Residue replacements in a minibinder designed against sensor protein FixL

Target, sensor protein FixL: MQTAIDFQQLANAIGDAIIISDAGGRITFWNPAAERMFGFTQSEALGQSLDLIIPERLRGRHWDGYHKTMATGETRYGNDVLRVPAVDKNGRSMSIAFTVALLHSPQNELSGIVAVIRDETTRFQEDRLLRKRLAELEASAGA

Starting binder: SEEEEKISEEEYKKLKSKLQVLREAAEYINTPEMKEAKKRYREKVAKKGLSKEERKEAFKEFLKEYAKIVLKYIDKRPELWNLEEELEEIANI

All structures and binding outcomes described here were predicted computationally, and none was measured.

Variant 1. The binder received glutamate in place of both Lys13 and Gln20, and aspartate in place of Asn82. Lys13 had hydrogen-bonded to target Ser140, Gln20 had touched target Arg131, and Asn82 had hydrogen-bonded to target Ser95 while resting on target Val84, Pro85 and Phe124. The combination was predicted to diminish binding greatly. No reliable complex emerged; a carboxylate beside nonpolar residues may have been costly, but no replacement was isolated.

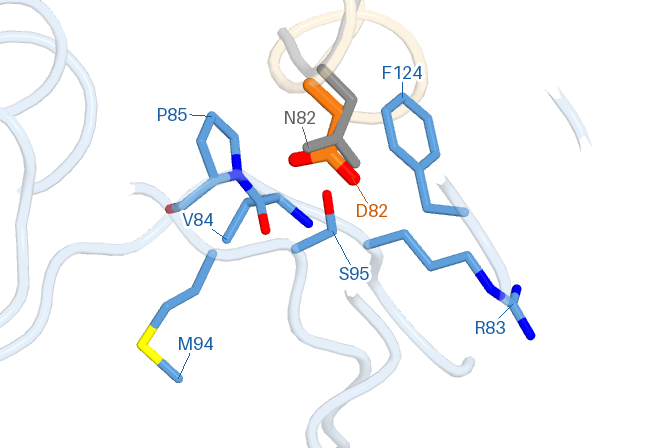
Aspartate in place of binder Asn82 near target Val84, Pro85, Ser95 and Phe124, with the old side chain gray, the new one orange and target residues blue. The close-ups each come from a single predicted structure, whose polar contacts are dashed; the description keeps to bonds found in a majority of the models.

Variant 2. Glycine was put in place of Leu83, a residue of binder helix 4 that only grazed target Phe124. This was a far poorer predicted binder, and its position on FixL was uncertain. So slight a contact hardly explained the loss; flexible glycine may instead have destabilized the helix.

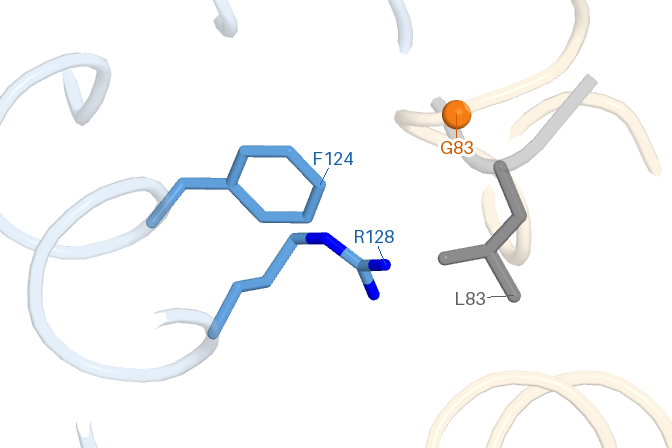
Glycine in place of binder Leu83, overlaid on the incumbent's pose beside target Phe124 and Arg128.

Variant 3. The binder carried alanine in place of Val21, lysine in place of Tyr73 and aspartate in place of Glu86. Only Glu86 had held a steady contact, a salt bridge with target Arg128. By the model, binding became much less likely, with no dependable arrangement of the chains. The shorter acid might have lacked reach, or the other replacements might have disturbed the binder's fold.

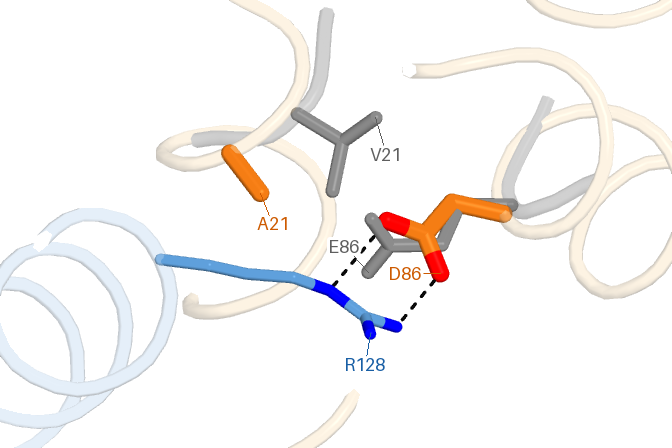
Aspartate in place of binder Glu86 and alanine in place of Val21, with target Arg128.

Variant 4. Glycine in place of binder Lys13, which had hydrogen-bonded to target Ser140, accompanied arginine in place of Leu83, which had brushed target Phe124. Predicted binding fell sharply, and no contacts could be assigned. As in variant 2, losing Leu83 may have unsettled helix 4, although glycine could also have weakened helix 1.

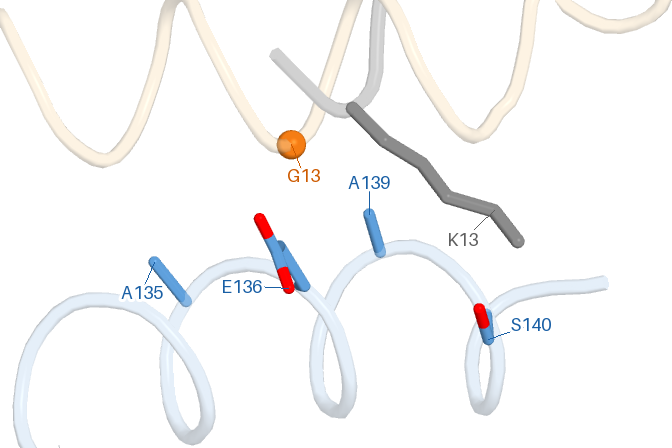
Glycine in place of binder Lys13, near target Glu136, Ala139 and Ser140.

Variant 5. Lysine was introduced in place of binder Ile74, aspartate in place of Asn82 and phenylalanine in place of Leu83. Ile74 and Leu83 had lightly touched target Arg61 and Phe124, respectively, while Asn82 had sat among target Val84, Pro85, Ser95 and Phe124. The variant was far less likely to bind, by the model, and could not be placed reliably. Asp82 again fell under suspicion, but so did the changes to two hydrophobic binder residues.

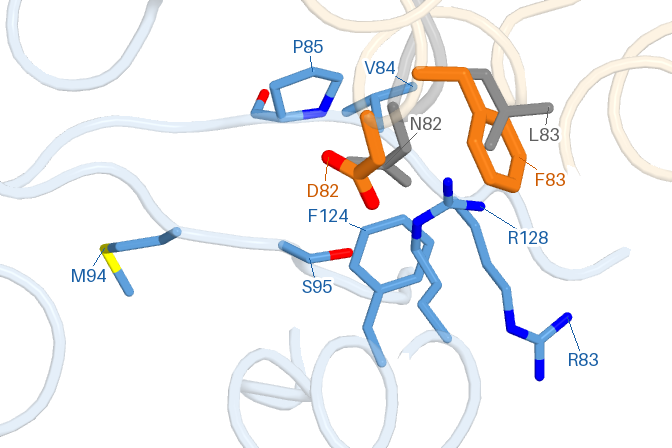
Aspartate in place of binder Asn82 and phenylalanine in place of Leu83, overlaid on the incumbent's pose near target Val84, Ser95 and Phe124.

Variant 6. Binder helix 1 took leucine in place of Lys16, which had rested on target Ala139, and arginine in place of Glu27, which had formed a salt bridge with target Arg131. Predicted binding was essentially unchanged, and the starting design remained the incumbent. Leu16 kept the alanine contact, whereas Arg27 faced a like charge. Binder Gln20 left target Arg131, but binder Leu83 settled against target Phe124, so gains may have offset losses.

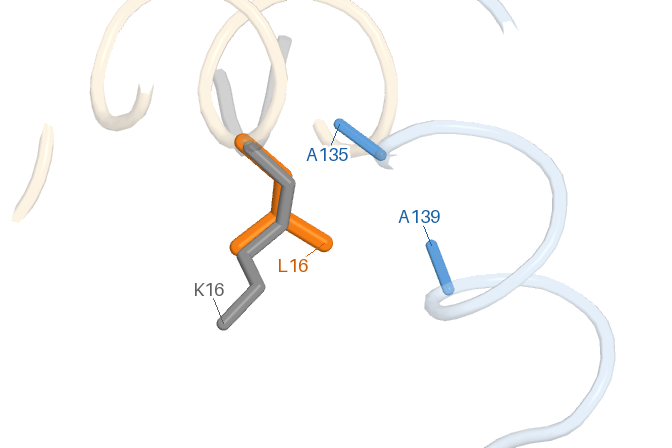
Leucine in place of binder Lys16, beside target Ala135 and Ala139.

Variant 7. The sole replacement was threonine in place of binder Asn82, the partner of target Val84, Pro85, Ser95 and Phe124. It was predicted to diminish binding, and the bound geometry was uncertain. Threonine is short and branches near the backbone, so it may have missed target Ser95 or suited the helix poorly.

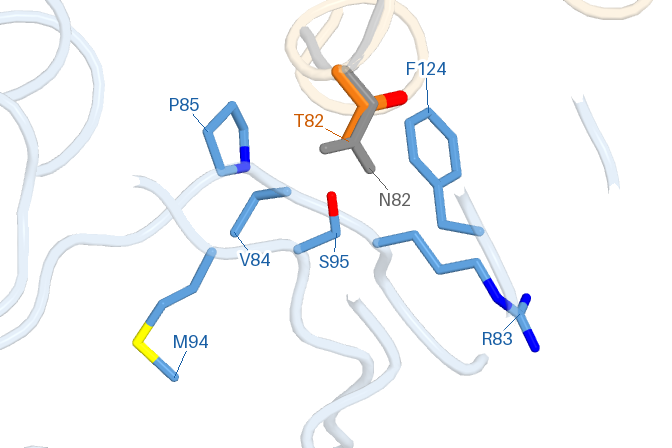
Threonine in place of binder Asn82, among target Val84, Pro85, Ser95 and Phe124.

Variant 8. Aspartate stood in place of Glu24, which had reached from binder helix 1 to form a salt bridge with target Arg131 but lay near the like-charged target Asp127. The replacement was predicted to boost binding, and this variant became the incumbent. Asp24 paired with both target Arg128 and Arg131, although binder Glu27 lost its own bridge. The shorter acid probably fitted the arginine pair better while escaping repulsion.

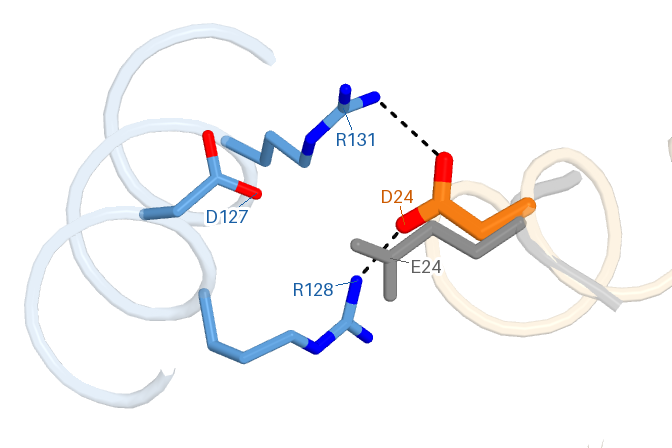
Aspartate in place of binder Glu24, with target Asp127, Arg128 and Arg131.

Variant 9. Binder helix 4 received tryptophan in place of Pro78, histidine in place of Trp81 and phenylalanine in place of Asn82. Pro78 had skimmed target Tyr77, Arg83 and Val84; Trp81 had lain against target Leu58, Arg61, Val84 and Pro85; and Asn82 had hydrogen-bonded to target Ser95 and the Arg83 backbone. A much poorer predicted binder resulted, without a credible complex. Losing both the large indole ring and the hydrogen bonds was a plausible cause.

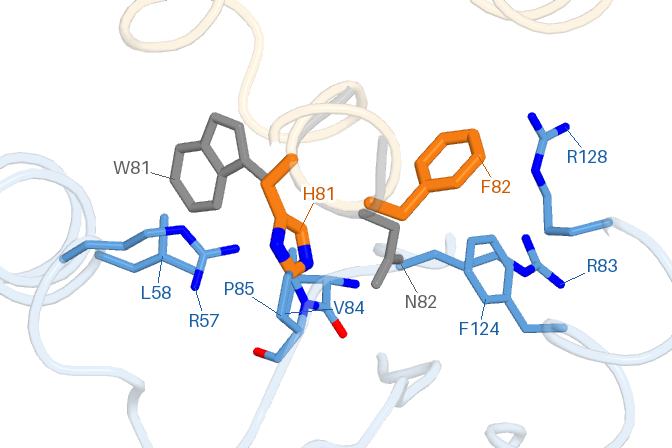
Phenylalanine in place of binder Asn82 and histidine in place of Trp81, overlaid on the incumbent's pose near target Leu58, Val84, Pro85 and Phe124.

Variant 10. The binder had tryptophan in place of Val21, tyrosine in place of Asp24 and methionine in place of Pro78. Val21 and Pro78 had made only glancing contacts, whereas Asp24 had bridged target Arg128 and Arg131. The model rated binding far less likely and gave no trustworthy placement. Neutral tyrosine could not supply those salt bridges, and added bulk may have compounded the loss.

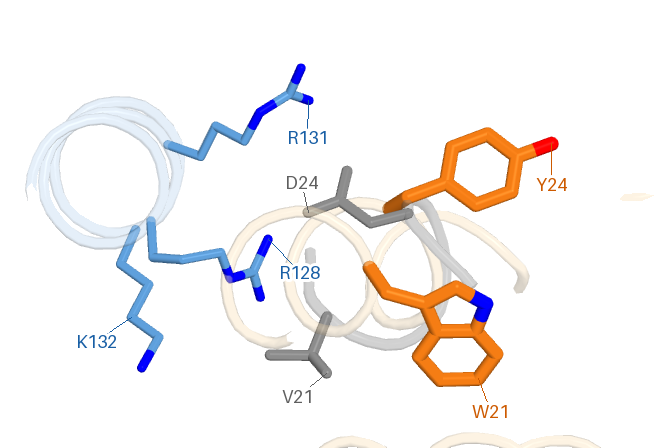
Tryptophan in place of binder Val21 and tyrosine in place of Asp24, overlaid on the incumbent's pose beside target Arg128, Arg131 and Lys132.

Variant 11. Valine in place of binder Trp81 came with leucine in place of Asn82 and tyrosine in place of Glu86. Trp81 and Asn82 had both covered target Val84 and Pro85, and Glu86 had paired with target Arg128 and Lys132. These replacements were predicted to diminish binding severely. No interface could be resolved, perhaps because aromatic packing, hydrogen bonds and salt bridges were removed together.

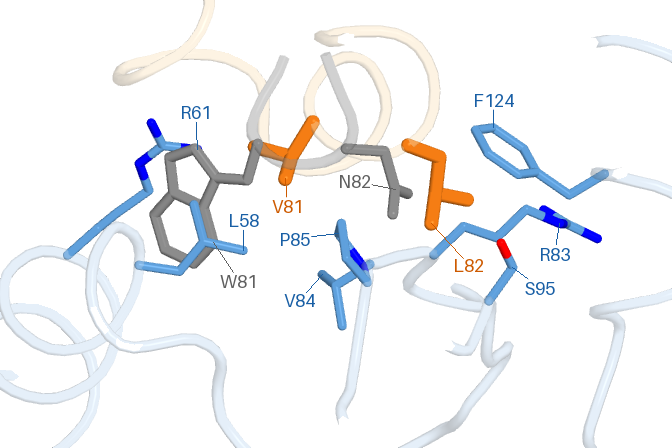
Leucine in place of binder Asn82 and valine in place of Trp81, near target Leu58, Arg61, Val84 and Pro85.

Variant 12. Phenylalanine was tested in place of binder Pro78, which had lightly met target Tyr77, Arg83 and Val84. Predicted binding dropped steeply, leaving the docking uncertain. Those faint contacts did not explain the effect; proline may have shaped the start of helix 4, where larger residues might not fit.

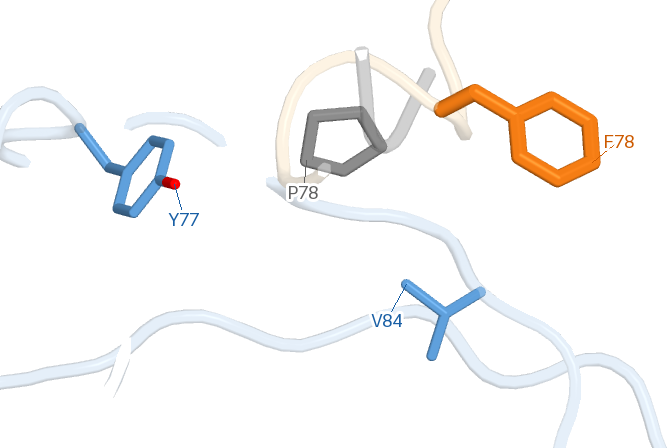
Phenylalanine in place of binder Pro78, with target Tyr77 and Val84.

Variant 13. The binder took leucine in place of Tyr12, histidine in place of Gln20 and arginine in place of Asn82. The old residues had respectively grazed target Ala139, touched target Arg131 and occupied the site around target Ser95. This was a better predicted binder and became the incumbent. Arg82 retained the hydrogen bond to Ser95 and lay along target Arg83, Val84, Pro85 and Phe124, despite the like charge of Arg83. His20 met target Arg131, Lys132 and Ala135, Leu12 had no lasting contact, and binder Arg23 gained a salt bridge with target Glu138. Broader packing may have helped, although no single replacement could be credited.

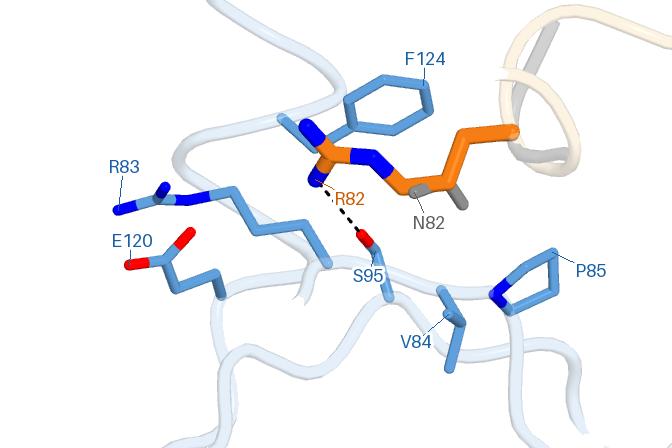
Arginine in place of binder Asn82, among target Arg83, Val84, Pro85, Ser95 and Phe124.

Variant 14. Binder helix 1 carried methionine in place of Lys13, tyrosine in place of Ser17 and glutamine in place of His20. Lys13 had touched target Ala139 and Ala143, Ser17 target Ala135 and Glu136, and His20 target Arg131, Lys132 and Ala135. By the model, the variant was much less likely to bind. Met13 kept target Ala139 and Tyr17 reached target Lys132, but Gln20 scarcely met target Arg131, suggesting that the histidine's packing was missed.

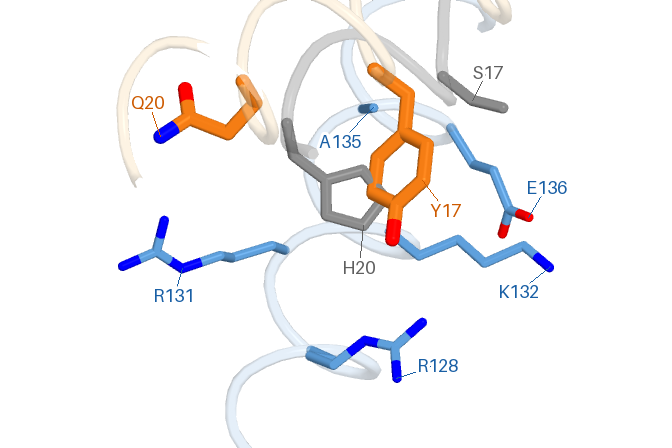
Tyrosine in place of binder Ser17 and glutamine in place of His20, beside target Arg131, Lys132, Ala135 and Glu136.

Variant 15. Alanine in place of binder Arg23, the salt-bridge partner of target Glu138, was combined with tyrosine in place of Glu79, which had brushed target Tyr77. The pair was predicted to diminish binding greatly. Tyr79 hydrogen-bonded to the backbone of target Val81 and rested on target Leu82 and Arg83. However, Ala23 made no steady contact, and binder Ser17, His20 and Asp24 each lost packing, so loosening along helix 1 probably outweighed the gain.

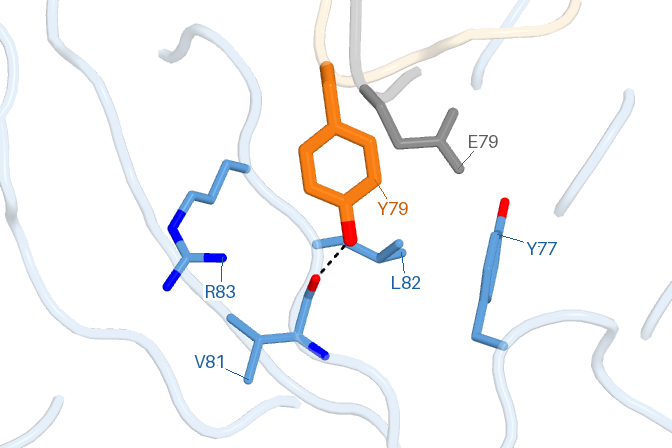
Tyrosine in place of binder Glu79, with target Tyr77, Val81, Leu82 and Arg83.

Variant 16. Alanine was put in place of binder Lys13, which had touched target Ala139 and Ala143, and tyrosine in place of Ser17, which had touched target Ala135 and Glu136. Binding became more likely, by the model, and both replacements entered the incumbent. Ala13 met target Glu136, Tyr17 lay on target Arg131 and Lys132, and binder Leu12 and Lys16 gained packing, although binder Arg23 and Asp24 each lost a salt bridge. The helices may have fitted together more closely. Since variant 14 also contained Tyr17, any benefit from it apparently depended on Ala13, His20 or both.

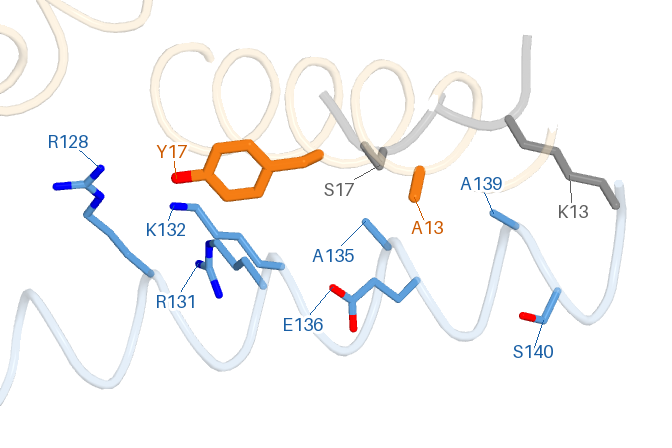
Tyrosine in place of binder Ser17 and alanine in place of Lys13, near target Arg131, Lys132, Glu136 and Ala139.

Variant 17. Threonine stood in place of binder Arg82, which had contacted target Arg83, Val84, Pro85 and Phe124 and hydrogen-bonded to target Ser95. The variant was a poorer predicted binder. Thr82 kept the three nonpolar partners but lost Arg83 and Ser95, supporting the inference from variant 7 that threonine lacked reach.

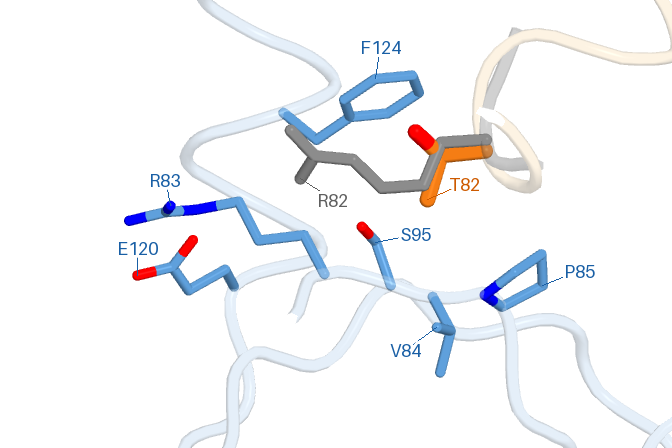
Threonine in place of binder Arg82, among target Arg83, Val84, Pro85, Ser95 and Phe124.

Variant 18. Phenylalanine was introduced in place of binder Trp81, which had spanned target Leu58, Arg61, Val84 and Pro85. Predicted binding declined sharply, and no reliable complex formed. An aromatic ring alone seemed insufficient; the larger indole was probably needed to fill the site.

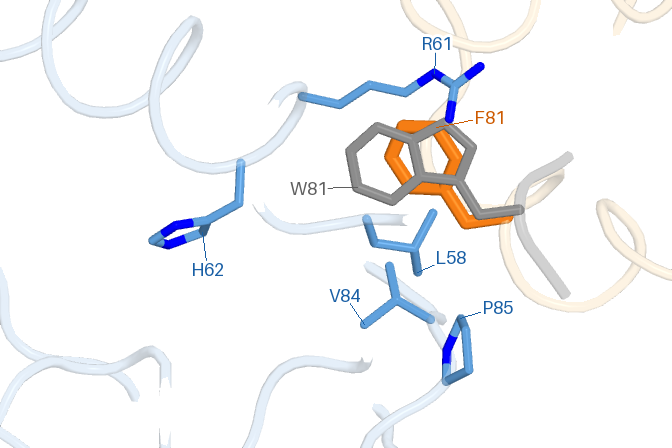
Phenylalanine in place of binder Trp81, with target Leu58, Arg61, His62, Val84 and Pro85.

Variant 16 was the best design overall and a far better predicted binder than the start. It carried leucine in place of Tyr12, alanine in place of Lys13, tyrosine in place of Ser17, histidine in place of Gln20, aspartate in place of Glu24 and arginine in place of Asn82.

Final binder: SEEEEKISEEELAKLKYKLHVLRDAAEYINTPEMKEAKKRYREKVAKKGLSKEERKEAFKEFLKEYAKIVLKYIDKRPELWRLEEELEEIANI

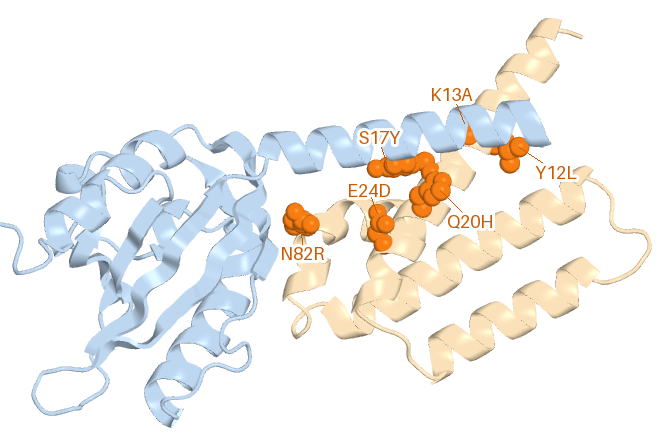
The whole final complex, with FixL pale blue, the binder pale orange and side chains that differ from the start as orange spheres.

The predictions favored a binder that engaged FixL through two helices. On binder helix 4, they favored tryptophan at 81 against target Leu58, Arg61, Val84 and Pro85, and a polar side chain at 82 able to reach target Ser95, as arginine and asparagine did. Acidic residues flanked this core: binder Asp75, Glu84 and Glu85 paired with target Arg57 or Arg61, and binder Glu86 with target Arg128, although none was tested alone.

On binder helix 1, the predictions favored a short acid at 24 facing target Arg131. They also favored, as a set, the small Ala13 and the rings of Tyr17 and His20, which lay with Leu12 and Lys16 along the target helix from Arg131 to Ala139.

They disfavored phenylalanine at binder position 78 or 81, threonine at 82 and glycine at 83, each on its own, and aspartate at 82 or tyrosine at 24 in the combinations tried. They also favored retaining binder Pro78 and Leu83, whose modest contacts with the target appeared to understate their importance.